The starting design is a 120-residue nanobody against 6-carboxy-5,6,7,8-tetrahydropterin synthase from Candidatus Cloacimonadota. It sits across strands and neighboring loops of the target, including both ends of the chain shown. All structures and binding effects described here are computed predictions, not measurements.

Target sequence: MYKLNVTSHFSAAHKLVGYNGPCRNIHGHNWKVRIGILCKNSDEIGLTIDFGIVKAELAKIMNKLDHTMLNELEYFNKTNPTSENISKFIYKEISKTLNNDNCCVADVEVWESEKSSITYFENA

Starting nanobody: QVQLQESGGGLVQPGGSLRLSCAASGSIYLIFSSGWYRQTPGNQRELVATIDGGGKIKYADSLKGRFTISRENAENTVYLQMNSLKPEDTAIYYCKYDIYSEGSPDFDYWGQGTQVTVSS

Structure prediction before any mutation:
């Protein structure tokens, strides 16, 4: 079994509605994103999933977020775009395109700053 | 430890319908696929239908159109709706899950089997 890790990034602004502190005001971050994919077997050439495919699907999602005000996106109309909610959004979206009988998305990690991250994952 | 609970089999008249269910519980991290196989005496288990982690469905060619697989992710349950049943559909039906569970070397989990009998 293998775990693949792919990183990307986007730049976007957000605010936290109802927060008592500076985050209630519009501010921006350079967000880092990592997706983790668990794969059972490699193929005949020793690969689990094409990194080019993974990067392309992740880029489509990053393009929806990049250079936006996250609060204005439909998904975040009624939900604060916290690192927790952003990681969950990315997890749900990327799983739709990457999951199959050999590989499944295991987790999504999001950094709002260089020193801390939130990881979203699902247990049964 | 993963446990499978099957239900829904029995005796039915030709042209009738049955709905099989199989719920997975226990220590489940990821489900790669789930589905149904069937077996008649003296024969190997044959594929009926599968659904993978991405929702891709595969049917045995001869059963397409009469049987429908579906799943409920919130309850880790897979269903087989069997319509227009024929006597040749008489078999033991097994659910199968392909599951990653931490601390287990096995991926394949089989149900105990559910008898479906279509009277002649």
């Amino acid at each position: 079994m293998y775990k693949l890790n792919v990183t990307s990034h986007f730049s976007a602004a957000h605010k936290l509605v109802g927060y008592n502190g500076p985050c209630r005001n519009i501010h921006g971050h350079n967000w880092k994103v990592r997706i983790g994919i668990l794969c059972k077997n490699s193929d005949e050439i020793g690969l689990t999933i094409d990194f080019g495919i993974v990067k392309a699907e992740l880029a489509k999602i990053m393009n929806k977020l990049d250079h936006t005000m996250l609060n204005e996106l439909e998904y975040f109309n009624k939900t604060n775009p916290t690192s927790e909610n952003i990681s969950k959004f990315i997890y749900k979206e990327i799983s739709k395109t990457l999951n199959n009988d050999n590989c499944c998305v295991a987790d999504v990690e999001v950094w709002e700053s260089e020193k801390s991250s939130i990881t979203y994952f699902e247990n049964a | 430890q993963v446990q499978l609970q099957e239900s829904g089999g029995g005796l039915v008249q030709p042209g009738g319908s049955l709905r099989l269910s199989c719920a997975a519980s226990g220590s489940i991290y990821l489900i790669f696929s789930s589905g149904w196989y069937r077996q008649t005496p003296g024969n190997q288990r044959e594929l009926v239908a599968t659904i993978d982690g991405g929702g891709k469905i595969k049917y045995a060619d001869s059963l397409k159109g009469r049987f429908t697989i579906s799943r409920e992710n919130a309850e880790n349950t897979v269903y087989l709706q069997m319509n227009s049943l024929k006597p040749e559909d008489t078999a033991i039906y097994y659910c199968k899950y392909d599951i990653y569970s931490e601390g287990s070397p096995d991926f394949d989990y089989w149900g105990q089997g559910t008898q479906v009998t279509v009277s002649s």

Numbering runs sequentially along each chain, without an antibody scheme. In the binder's CDR1, I28 makes a backbone hydrogen bond with target A124, while Y29, L30 and F32 lie against the strands. CDR2 meets the target's N99–D101 loop through D52 and G54. In CDR3, D98 forms a salt bridge with target K40, and Y100 and F107 rest on target M1.

## Mutant 1: F32Y+G54T

Binder F32 packs against target K40 and D101 through C104, and binder G54 shares a backbone hydrogen bond with target N99. Replacing both is predicted to weaken binding greatly, and no reliable pose emerges. Tyrosine's hydroxyl may crowd the ring's site, or threonine may strain a backbone suited to glycine; this pair cannot tell us which.

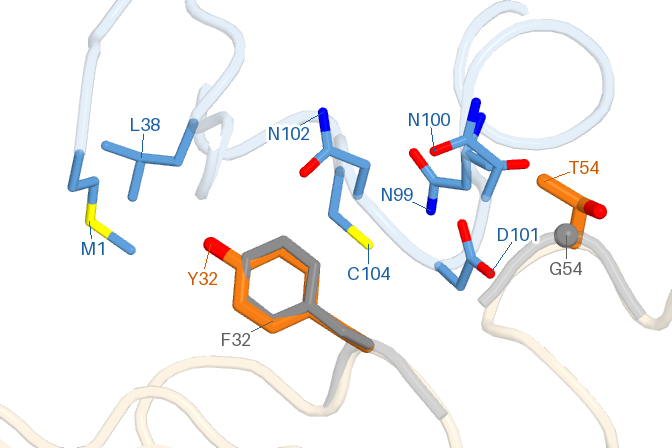
F32Y+G54T overlaid on the earlier pose near target N99, D101 and C104, with old side chains gray, new ones orange and target residues blue. The close-ups each come from a single predicted structure, whose polar contacts are dashed; the description keeps to bonds found in a majority of the models.

## Mutant 2: F32I

Here only F32 changes, trading the ring that lies on target K40 and D101–C104 for a branched aliphatic group. The mutant is far less likely to bind, by the model, and cannot be placed with confidence. Isoleucine is still hydrophobic, so the likely problem is losing the ring's size and flat shape.

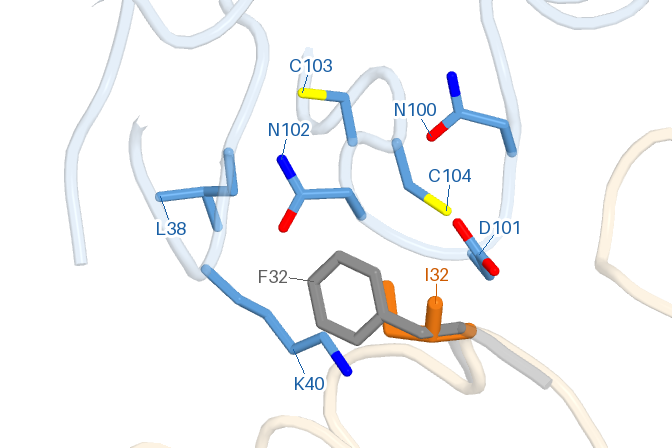
F32I overlaid on the earlier pose, beside target K40 and D101–C104.

## Mutant 3: G53K

G53, in CDR2, only grazes target N99, N100 and C104. Lysine here is computed to be highly unfavorable, leaving the pose uncertain. A glycine with little contact can still matter: there may be no room for a side chain, or the loop may need its backbone freedom.

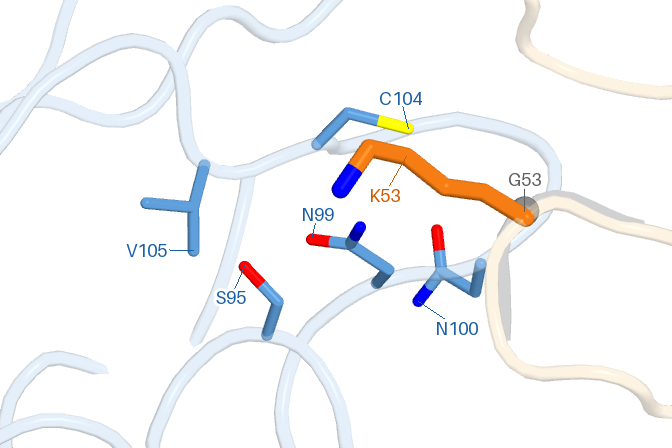
G53K overlaid on the earlier pose, near target N99, N100 and C104.

## Mutant 4: F32L

Leucine takes the place of the binder's ring against target K40 and D101–C104. This is expected to reduce affinity sharply, with no dependable pose. Leucine branches at the same carbon as phenylalanine, so the result strengthens the inference that the site needs the broad ring itself.

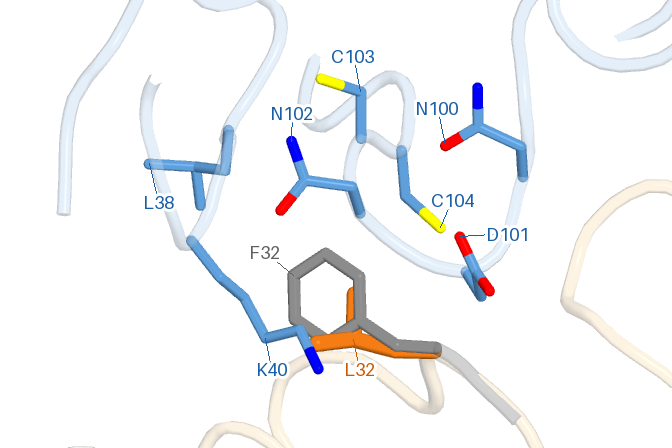
F32L overlaid on the earlier pose, beside target K40 and D101–C104.

## Mutant 5: Y29F+L30F

Both binder residues touch target L38, and L30 also reaches C104 and A106. The mutant is predicted to bind worse than the starting design, and its placement is unresolved. A ring at position 30 may be too bulky against the strands, though the lost hydroxyl at 29 could also contribute.

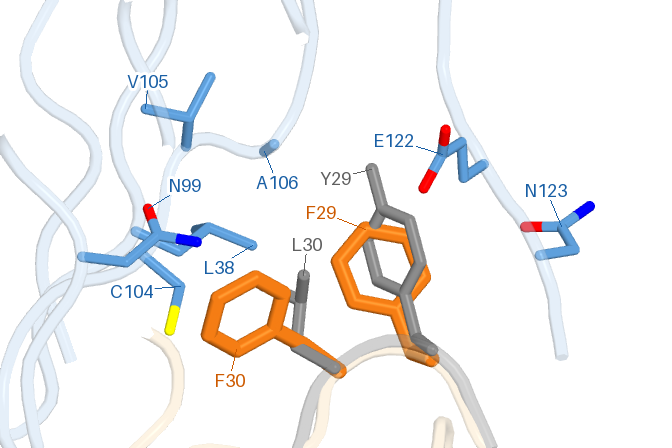
Y29F+L30F overlaid on the earlier pose, near target L38, C104 and A106.

## Mutant 6: L30I+I99L

Binder L30 lies on target L38, C104 and A106, whereas binder I99, in CDR3, has no lasting contact. The pair is predicted to strengthen binding, making this the best design so far, and both replacements carry forward.

I30 keeps target C104 and A106 but leaves L38, and L99 stays off the target. Binder Y100 also leaves target L38, and binder G54 loses its hydrogen bond. These contacts do not explain the gain, which cannot be assigned to either replacement.

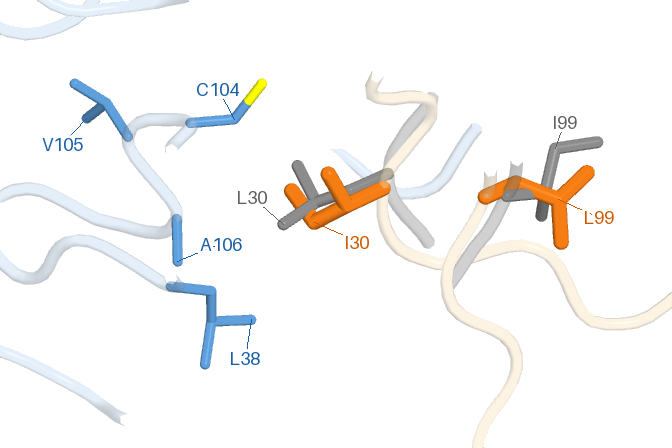
L30I+I99L, with target L38, C104, V105 and A106.

## Mutant 7: I28D+F32Y

Binder I28 bonds through its backbone to target A124, and F32 now touches target M1 as well as K40 and D101–C104. The combination is computed to be strongly unfavorable against mutant 6, with no trustworthy pose. Aspartate could be repelled by the target's terminal carboxylate at A124. Tyrosine at 32 is again a suspect, but again has company.

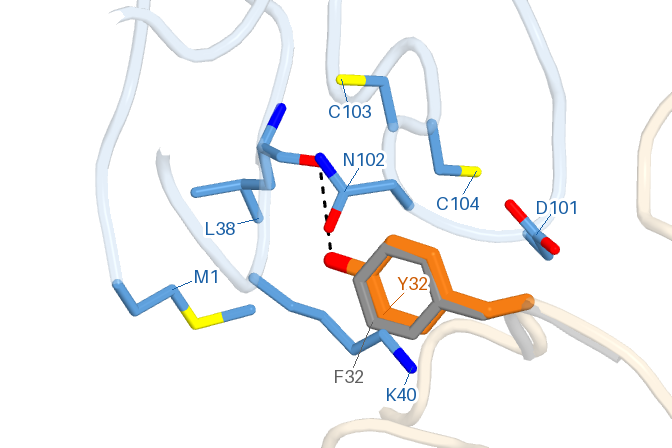
F32Y among target M1, K40 and D101–C104.

## Mutant 8: Y29H+G53P

Binder Y29 rests on target L38, and G53 brushes target N99, N100 and C104. By the model, this mutant is less likely to bind than the best design so far.

H29 exchanges the L38 contact for a backbone hydrogen bond with target A124, and P53 packs on target N99 and N100. Binder N76 gains a hydrogen bond to A124 and binder Y100 regains target L38, while F32 loses target M1. Added contacts need not mean a better prediction: proline may strain CDR2, or histidine may offer too little hydrophobic surface.

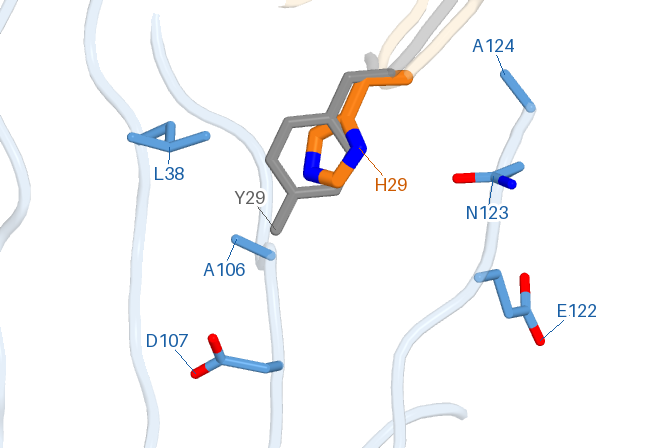
Y29H near target L38, A106 and E122–A124.

## Mutant 9: G53Y+F107E

Binder G53 skims the target's N99 loop, and binder F107 packs on target M1 and K40. The replacements are expected to reduce affinity severely, and no clear pose is found. Tyrosine may not fit at 53. Glutamate might in principle pair with K40, but it gives up nonpolar packing.

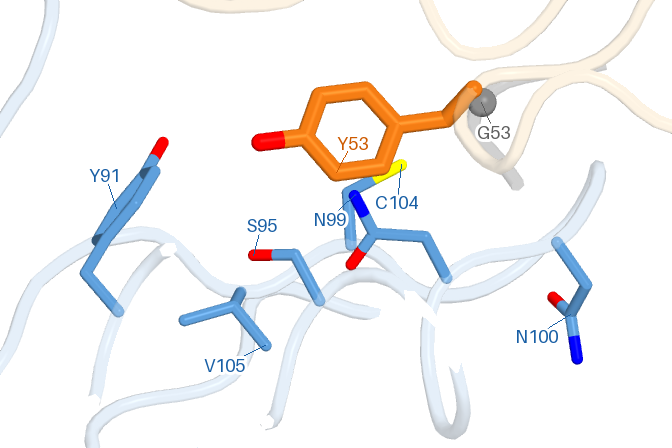
G53Y overlaid on the earlier pose, near target N99, N100 and C104.

## Mutant 10: F32L+D52E

Alongside F32, with its patch around target K40 and C104, this changes binder D52, which lies against target N100 and D101. The mutant is predicted to bind much worse and has no settled pose. F32L was damaging alone in the starting design, so little can be learned about the longer acid at 52.

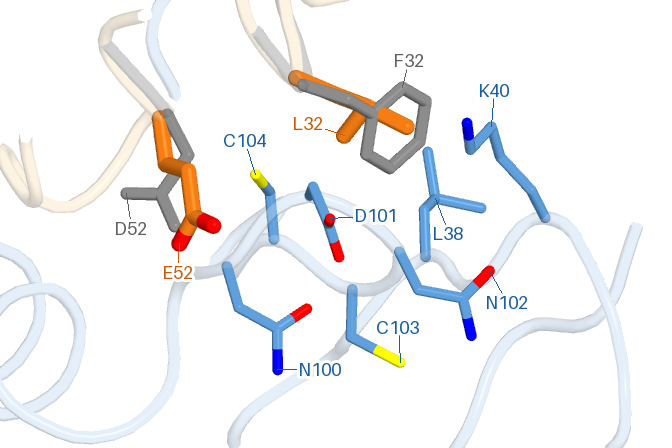
F32L+D52E overlaid on the earlier pose, near target K40 and N100–C104.

## Mutant 11: F107L

Leucine replaces the CDR3 ring that touches target M1 and K40. This single replacement is expected to enhance affinity, and it joins L30I+I99L in the best design so far.

L107 keeps both contacts. Elsewhere, binder Y29 gains target F121, F32 gains target L38, and framework residue N76 hydrogen-bonds to the backbone of target A124. A smaller hydrophobic side chain may let the nanobody settle more closely.

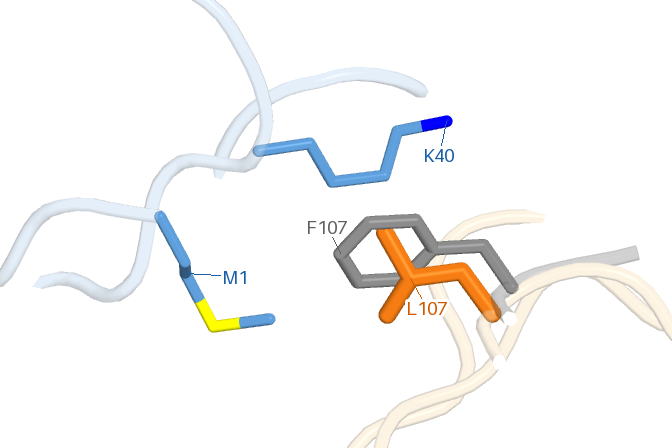
F107L beside target M1 and K40.

## Mutant 12: Y29K+F32L

Binder Y29 now packs on target L38 and F121 and hydrogen-bonds to the backbone of A106, while F32 spans target L38, K40 and D101–C104. Replacing both rings is predicted to weaken binding drastically relative to mutant 11, leaving no credible pose. F32L could account for this, although lysine also seems ill suited to the nonpolar neighbors of position 29.

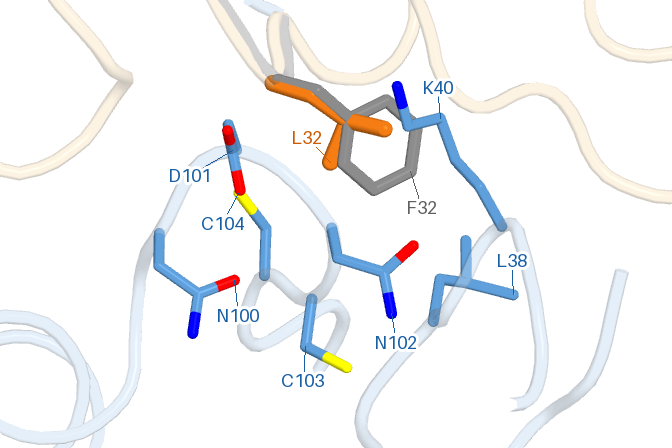
F32L overlaid on the earlier pose, beside target L38, K40 and D101–C104.

## Mutant 13: Y29F+E102P

Binder Y29 contacts target L38, F121 and A106, and binder E102, in CDR3, makes no steady contact. The mutant is predicted to bind better and becomes the best design so far, so both replacements are kept.

F29 packs on target A106, F121 and E122 and makes a backbone hydrogen bond with A124, giving up L38 and the bond to A106. P102 remains off the target. Losing the hydroxyl may let the ring reseat, or proline may stiffen CDR3; neither is tested alone. Y29F is evidently acceptable here, which points toward L30F as the trouble in mutant 5, though the backgrounds differ.

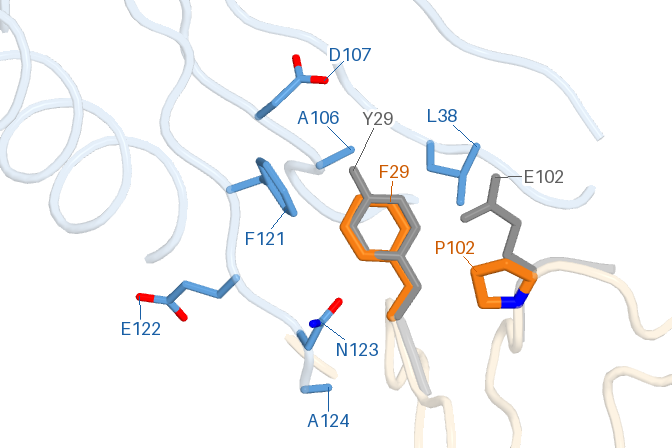
Y29F+E102P, with target A106 and F121–A124.

## Mutant 14: G53V

Valine adds a compact, uncharged side chain where binder G53 lightly touches target N99, N100 and C104. It is computed to be very unfavorable compared with mutant 13, and the pose becomes unreliable. Since valine and lysine each do harm alone, space or backbone geometry is a likelier cause than charge.

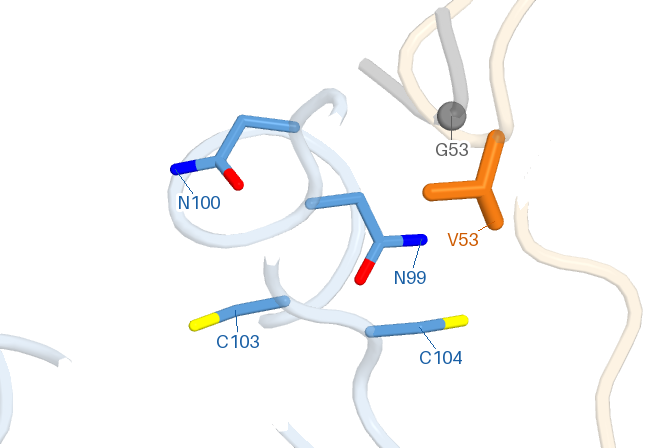
G53V overlaid on the earlier pose, near target N99, N100, C103 and C104.

## Mutant 15: F29E+G53R

Binder F29 lies on target A106, F121 and E122 and bonds to A124, while G53 sits at the edge of the target's N99 loop. This mutant is much less likely to bind, by the model, and lacks a convincing pose. Glutamate puts an acid near target E122, and arginine adds bulk at 53. Either could be responsible.

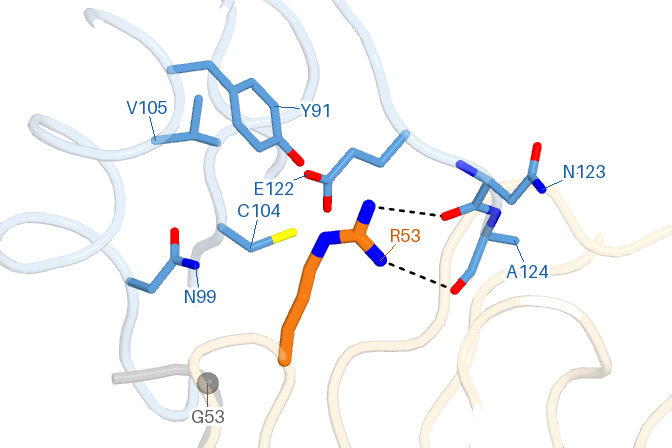
G53R near target N99, C104 and E122–A124.

## Mutant 16: I28Y+F32L

Binder I28 packs on target A124 and shares a backbone hydrogen bond with it, and F32 covers target L38, K40 and D101–C104. The pair is predicted to weaken binding greatly, with no pose to rely on. Leucine at 32 is again a sufficient explanation, leaving the effect of tyrosine at 28 unknown.

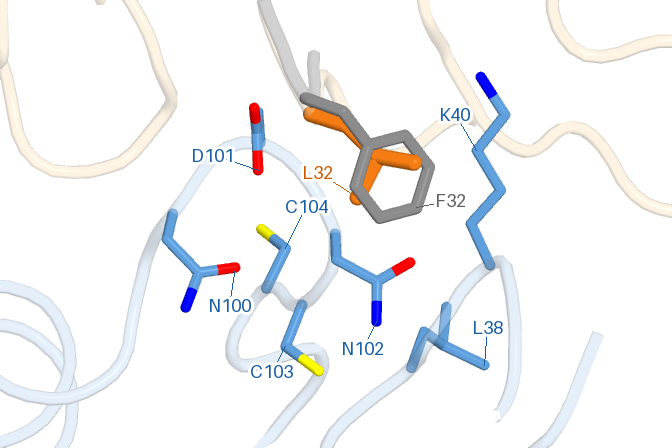
F32L overlaid on the earlier pose, among target L38, K40 and D101–C104.

## Mutant 17: S33K+G53R

Binder S33 makes only glancing contact with target D101, as G53 does with target N99, N100 and C104. The mutant is predicted to bind far worse than the best design so far.

K33 forms a salt bridge with target D101, and R53 packs on target C104 and hydrogen-bonds to the backbone of E122 and N123. But the pose shifts: binder I28 and F29 lose their backbone bonds to target A124, and F29 leaves target A106. The new polar contacts apparently do not repay the displacement of CDR1.

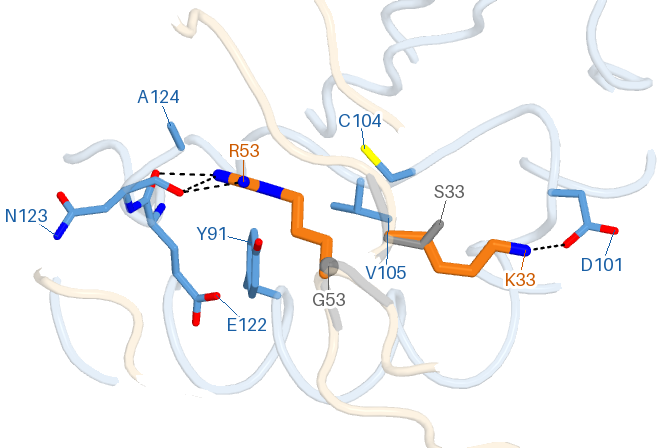
S33K+G53R with the old binder overlaid on the new pose, near target D101, C104, E122 and N123.

## The final design and what the target wants

The best design overall is mutant 13, carrying Y29F+L30I+I99L+E102P+F107L. It is predicted to bind far better than the start, with moderate confidence in the modelled interface.

Final sequence: QVQLQESGGGLVQPGGSLRLSCAASGSIFIIFSSGWYRQTPGNQRELVATIDGGGKIKYADSLKGRFTISRENAENTVYLQMNSLKPEDTAIYYCKYDLYSPGSPDLDYWGQGTQVTVSS

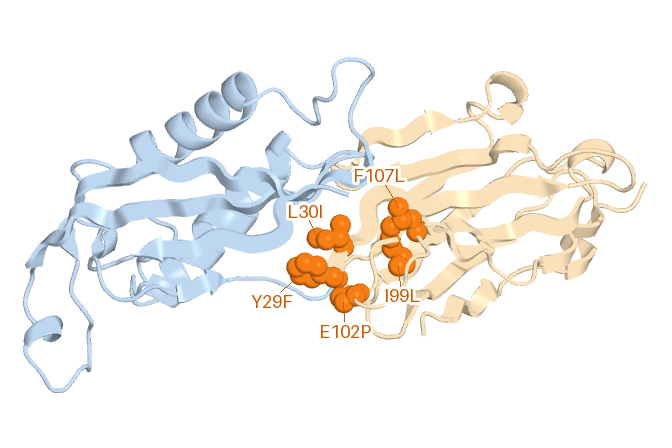
The whole final complex, with the target pale blue, the binder pale orange and side chains that differ from the start as orange spheres.

The predictions favor an interface built around CDR1. Binder position 32 wants phenylalanine, spread over target L38, K40 and D101–C104. They also favor an uncharged ring at 29, against target A106, F121 and E122, and isoleucine at 30, against target C104, though both arrived in pairs. Target A124 is held by backbone bonds from binder I28 and F29, packing from I31 and a hydrogen bond from N76.

In CDR2, the predictions favor glycine at 53. Beside it, binder G54 again bonds to target N99, and binder D52 bonds to the backbone of target D101 despite their like charges. In CDR3, leucine is preferred to phenylalanine at 107, next to target K40. The D98 salt bridge to target K40 and binder Y100's packing on target M1 and L38 are present but untested, and binder L99 and P102 have no demonstrated individual role.

By these predictions, avoid aliphatic replacements at 32, side chains at 53, and new polar contacts that pull CDR1 off the target's C-terminal end. Tyrosine at 32, a ring at 30 and charges at 28, 29 or 107 are also suspect, but each appears only alongside another replacement.